# Nanobody substitutions against a maleylpyruvate isomerase domain protein

The target was a mycothiol-dependent maleylpyruvate isomerase metal-binding domain-containing protein from the Terrabacteria group.

Target sequence, possibly a single domain: MKLDDLLREEDSGWTEFHRLLDPLSPTEAETPGYFPEGWSVKDLIGHLGSWLAEAGIALERIAAGTYRAGELDIDAKNDEFLEALRPLTLRETHAQAEAARAHTLRTLRSLPEVSEDAAWWIEKAGPAHYATHLPRLREWVEELRSGAFPAGDHV

Starting binder, a 123-residue nanobody: QVQLVESGGALVQPGGSLRLSCAASGFTVSSASSRWYRQAPGKEREWVAGISRNGGKTSYEDSVKGRFTISRDDARNTVYLQMNSLKPEDTAVYYCAAVLPIEDGVFDTEKYWGQGTQVTVSS

A model of the two together, with the target as the first chain:
Amino acid sequence: MKLDDLLREEDSGWTEFHRLLDPLSPTEAETPGYFPEGWSVKDLIGHLGSWLAEAGIALERIAAGTYRAGELDIDAKNDEFLEALRPLTLRETHAQAEAARAHTLRTLRSLPEVSEDAAWWIEKAGPAHYATHLPRLREWVEELRSGAFPAGDHV
Amino acid sequence: QVQLVESGGALVQPGGSLRLSCAASGFTVSSASSRWYRQAPGKEREWVAGISRNGGKTSYEDSVKGRFTISRDDARNTVYLQMNSLKPEDTAVYYCAAVLPIEDGVFDTEKYWGQGTQVTVSS
């Protein structure tokens, strides 16, 4: 897969993800319930950012010739990420995700060629990962709006 | 529908042994990572042991290492926790959990819980 195609797909998915976030207040973004485990949109942002950072590490190893494909304990990694992210504010979480994305895309552009392993990491941590969450995120944003206090019910 | 049913909890003397079972339905245990957790009165639920999806790796919390063994029987669709040399501090409700991939997700999972089985270690 060509570099330009990967970058275009990633940008498209990231843009759509943020379009869904734009109408949320900070309170709504921190409301638990995205997943039954009590995730908020803030947790989702951190989750996506953490896997983008993992992709960046993998790309660095590919560039150095030290990359080894291996089995990941996905649930253990996700628990580790959420625990590390809990003390951050929404703003810090979002900034960290943006920084991880920027670094990973910069590393991708620096590769002399896009190997199958590099393409896999970008696709799976980027556009495919965003696409996995978009249906639930659309649903959750709608649920948050329906749960808002009625505007005319202030005495 | 995914279900997990724990059994085998009992009252036992210190130094005794118990084997907990977690019967799964609605999925195959070989398609999931399986874990045991426990919750003592007034404490947070804590991880005890885990077995990887492919069955090749097991892991244990430090206080149970060498005394507890997690295993899986794919033919019976059941996960076990063998508990030896039991101590009063092992008293807790023990929960089985299964961690399954979300459809088409690589980095996303769902965790399912059983209802728990009480283990009491007391003289």

The mostly helical site combined an acidic stretch (D73, D75, D79), a hydrophobic patch (W51, I74, W120, W121) and a histidine cluster (H47, H129, H133). Numbering here is sequential along each chain and follows no antibody scheme.

All structures and effects on binding came from computation, and none was measured. Each candidate was made from, and compared with, the best design so far, called the template.

## Candidate 1: E103K+K111I

In the binder's CDR3, E103 had no stable contact, while K111 formed a salt bridge with target D75. Predicted affinity was lower after the substitutions, and no reliable binding geometry emerged. Removing a positive charge beside the acidic stretch may have hurt, though neither change was tested alone.

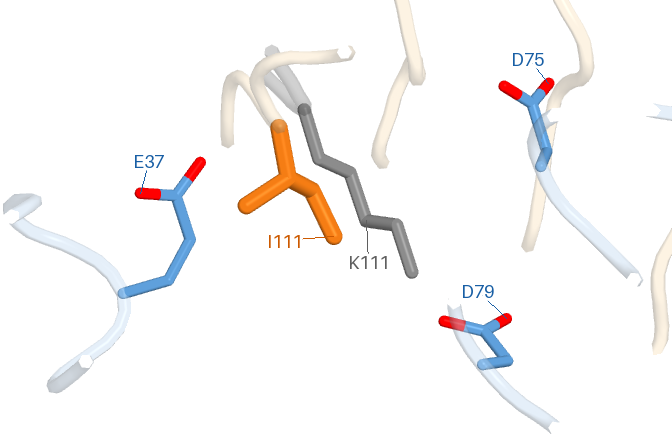
K111I near target E37, D75 and D79, with the old side chain gray, the new one orange and target residues blue. Throughout, dashed lines are the polar contacts of just the one model drawn; the text counts only contacts that most of the models share.

## Candidate 2: R35N+F107Y

Binder R35, in CDR1, paired with target D73, D75 and D79, and F107, in CDR3, sat in the hydrophobic patch. This candidate was a far poorer predicted binder. Its placement was uncertain, so the lost charge and the added hydroxyl in a nonpolar setting both remained possible causes.

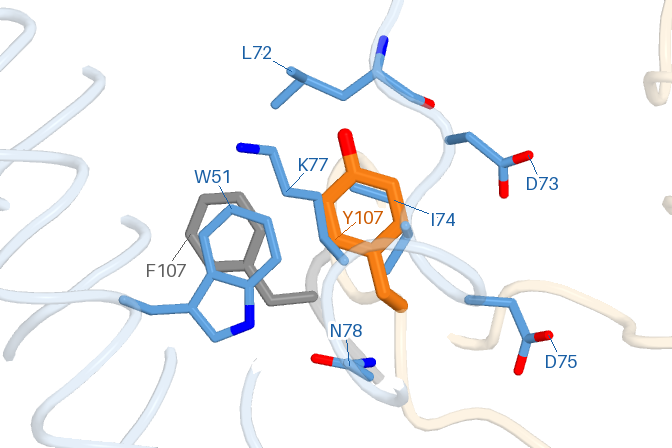
F107Y, overlaid on the earlier pose, with target W51, L72, D73, I74, D75, K77 and N78.

## Candidate 3: G105S

G105 in CDR3 only grazed target T132. Serine was predicted to be tolerated, with no clear gain, and was not kept. It rested against T132, and the backbone of binder D104 gained a hydrogen bond to that residue, but these contacts apparently added little.

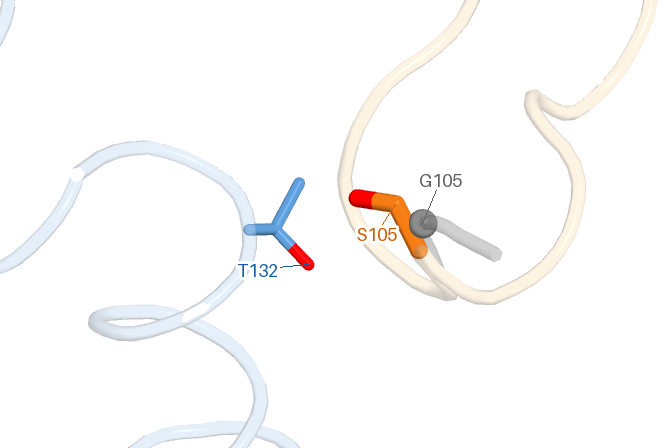
G105S beside target T132.

## Candidate 4: V106I

V106 in CDR3 lay against target W120 and K124. With isoleucine, the modelled interaction got weaker. No dependable pose was available to explain this, although there may have been too little room for an extra carbon.

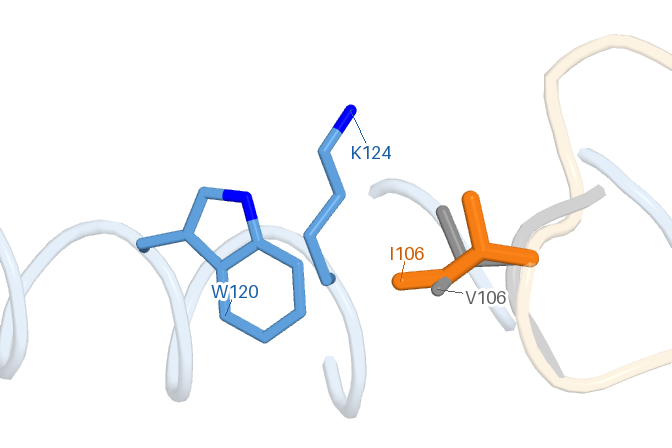
V106I with target W120 and K124.

## Candidate 5: G55N

G55 in CDR2 made no lasting contact with the target. Asparagine was predicted to be advantageous, and this candidate became the template.

N55 made no lasting contact either, but the interface shifted around target D75. Binder S33 gained packing and a hydrogen bond there, R35 traded its salt bridge for a hydrogen bond to the D75 backbone, and T109 lost its hold on target I74 and D75. Replacing a flexible glycine may have acted indirectly, through loop shape.

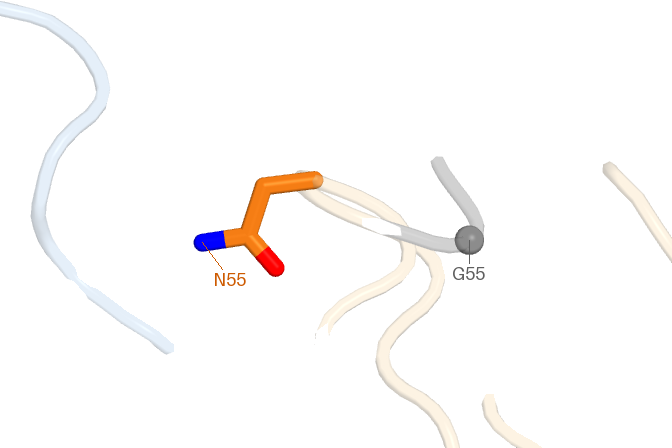
G55N, with the old binder overlaid on the new pose and no target residue near enough to draw.

## Candidate 6: R53K+N54K

In the template's CDR2, R53 formed a salt bridge with target D75, and N54 brushed target L72, D73 and I74. Predicted affinity was much lower with the two lysines. K54 paired with target E71 and binder R35 regained its bridge to D75, but K53 merely skimmed D73. Positive charge alone seemed insufficient, perhaps because its placement mattered.

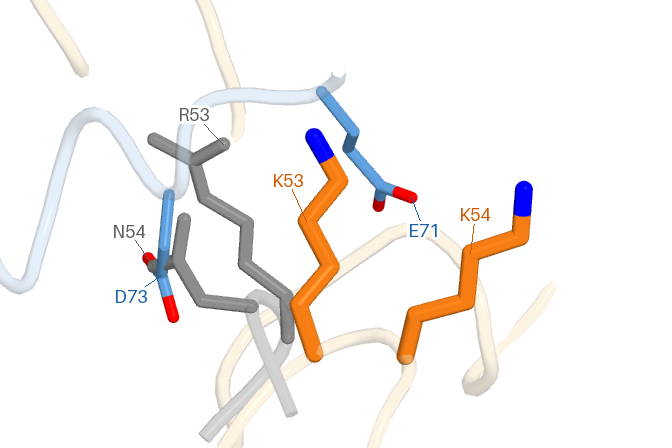
R53K+N54K with target E71 and D73, the old binder overlaid on the new pose.

## Candidate 7: S52D+T109S

S52 in CDR2 lightly touched target D73, as T109 in CDR3 did target D75 and N78. The pair was predicted to be severely damaging. D52 put a negative charge close to D73, S109 kept the same faint contacts, and binder S33 lost its packing on D75. Charge repulsion was the likeliest explanation, though it was not isolated.

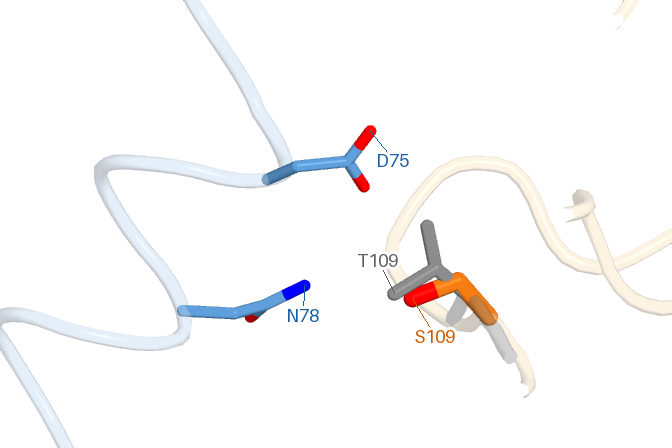
T109S with target D75 and N78.

## Candidate 8: N54K+K111L

Binder N54 lay at the edge of target residues L72 to I74, and K111 now formed a salt bridge with target D79. The result was a poorer predicted binder. K54 only grazed target E71 and D73, while L111 leaned on target E37. Binder R35 and R53 also lost polar links to D75, so the new packing probably could not repay the lost polar interactions.

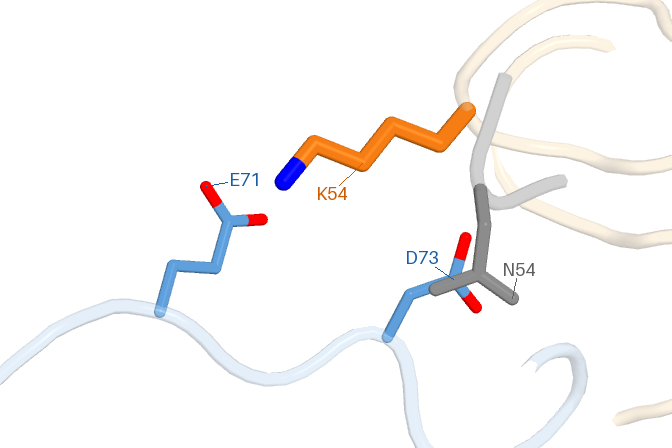
N54K with target E71 and D73, the old binder overlaid on the new pose.

## Candidate 9: S52T+R53N

In CDR2, S52 sat just within reach of target D73, and R53 paired with target D75. The modelled interaction got much weaker. Neither new residue held a steady contact, and binder S33 and R35 each lost an interaction with D75. As in candidate 6, a large drop accompanied the loss of R53, suggesting that its salt bridge mattered.

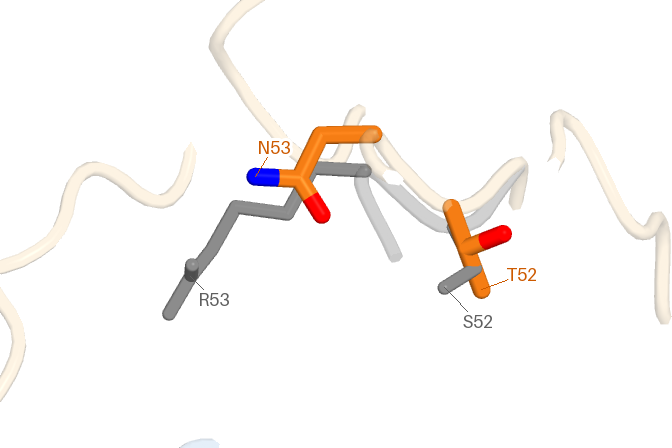
S52T+R53N, with the old binder overlaid on the new pose and no target residue within drawing range.

## Candidate 10: R35L+E110K

Binder R35 contacted target D75 and formed a salt bridge with D79, while E110 in CDR3 scarcely reached target E37. Predicted affinity came out lower. L35 had no stable contact, and K110 stayed marginal to E37. The probable cost was the arginine's polar bonding, which leucine cannot supply.

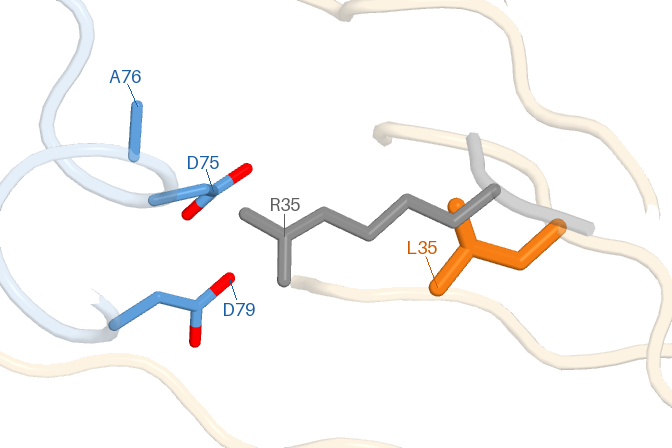
R35L with target D75, A76 and D79.

## Candidate 11: V99S+E110H

In CDR3, V99 rested on target D75, and E110 lay loosely beside target E37. These substitutions were predicted to be damaging. H110 packed against target F35, but S99 hardly met D75, and binder R35 lost its hydrogen bond to the D75 backbone. A smaller residue at position 99 may have loosened the fit.

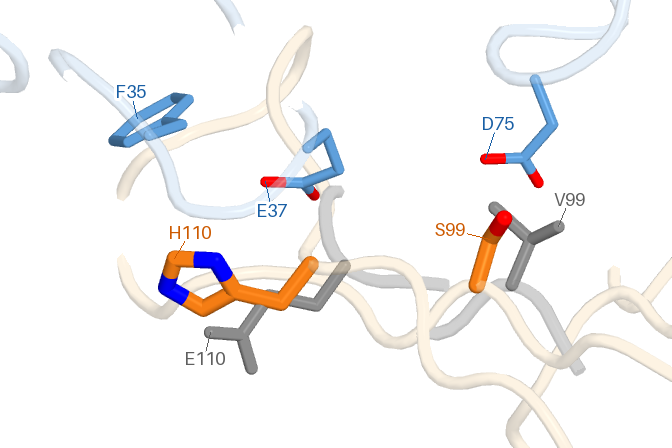
V99S+E110H with target F35, E37 and D75.

## Candidate 12: G105S+E110R

Binder G105 and E110 made only glancing contact with target T132 and E37, respectively. The modelled interaction got stronger, and both substitutions entered the template. R110 formed a salt bridge with E37, S105 remained marginal to T132, and binder R53 gained packing on target D75. Since G105S alone had been neutral on an earlier template, the charge reversal was the likelier contributor.

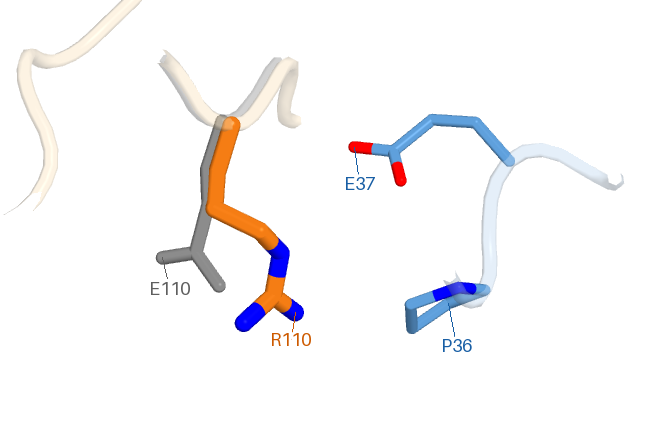
E110R with target P36 and E37.

## Candidate 13: V99I+T109S

Binder V99 packed against target D75, while T109 brushed D75 and N78. This candidate was a better predicted binder and became the template. I99 kept the packing, S109 hydrogen-bonded to D75, and binder N54 settled against target I74. The pair may have fitted more closely around D75. S109 had made no such bond in candidate 7, so its role seemed to depend on its surroundings.

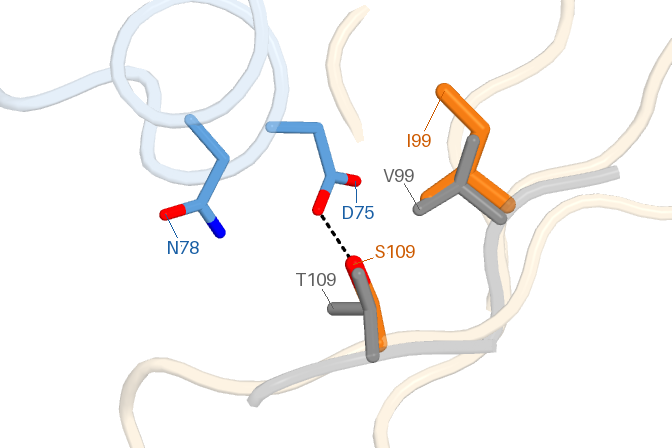
V99I+T109S with target D75 and N78.

## Candidate 14: N54F+K111R

By now binder N54 packed against target D73 and I74 and hydrogen-bonded to the I74 backbone, while K111 paired with target D79. Predicted affinity was higher, and both substitutions were carried forward.

F54 spread across D73, I74 and D75. R111 kept the D79 bridge and added a hydrogen bond from its backbone to target E37, although binder R53 lost its packing on D75. Unlike candidate 8, this pair added a broad ring while preserving the charge at position 111, and either feature could have helped.

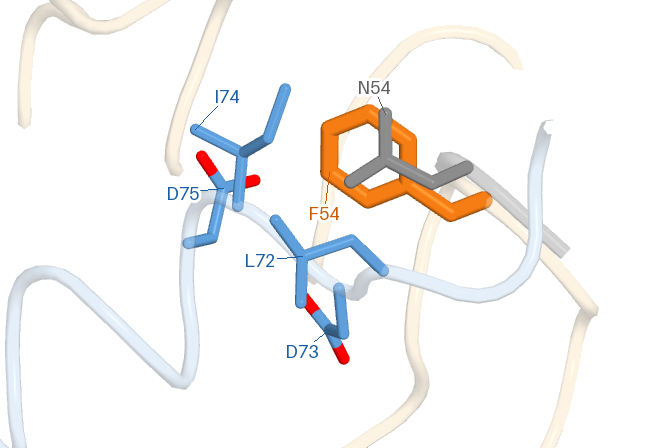
N54F with target L72, D73, I74 and D75.

## Candidate 15: S52G

In this template, S52 in CDR2 hydrogen-bonded to target D73. Glycine made a poorer predicted binder, so serine stayed. G52 had no steady contact, and binder F54 no longer packed on target D75. The hydroxyl probably both engaged D73 and helped position the loop.

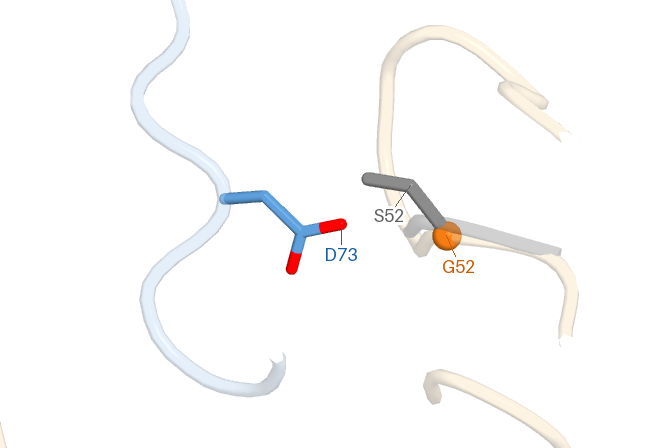
S52G beside target D73.

## The final design

Candidate 14 was the best overall and a far better predicted binder than the start. It carried N54F+G55N+V99I+G105S+T109S+E110R+K111R, and its interface was modelled with confidence.

Final sequence: QVQLVESGGALVQPGGSLRLSCAASGFTVSSASSRWYRQAPGKEREWVAGISRFNGKTSYEDSVKGRFTISRDDARNTVYLQMNSLKPEDTAVYYCAAILPIEDSVFDSRRYWGQGTQVTVSS

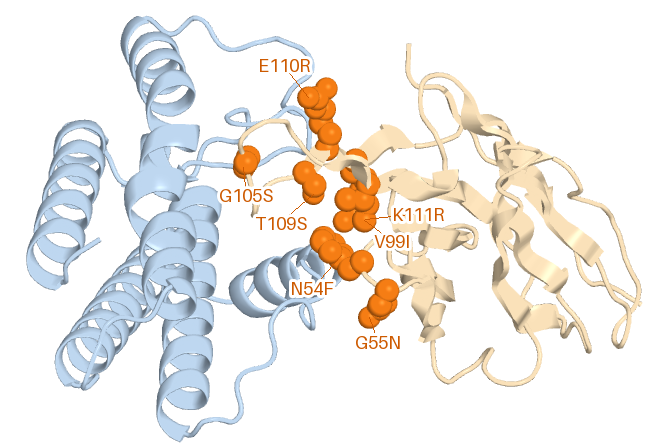
The final complex, with the target pale blue, the binder pale orange and side chains that differ from the start as orange spheres.

## What this target wanted from a binder

The predictions favored keeping the CDR3 core: V106 against target W120 and K124, F107 in the hydrophobic patch, and D108 hydrogen-bonded to target H47, H129 and H133. D108 was never varied, so its importance was inferred from contacts alone.

Along the target's acidic stretch, they favored arginines, with binder R35 and R111 on D79 and R53 on D75. Small hydroxyl side chains supplied hydrogen bonds, S33 to D75 and S52 to D73, while hydrophobic F54 and I99 supplied packing. Binder N55 appeared to help indirectly. S109 and R110 arrived in favorable pairs, but their bonds were not among the final design's steady contacts.

The predictions disfavored enlarging binder V106 to isoleucine or removing the S52 side chain. On the less certain evidence of paired substitutions, they also disfavored an acid beside target D73, a smaller residue at binder position 99, tyrosine at 107, loss of positive charge at 35 or 111, and replacement of R53, even by lysine.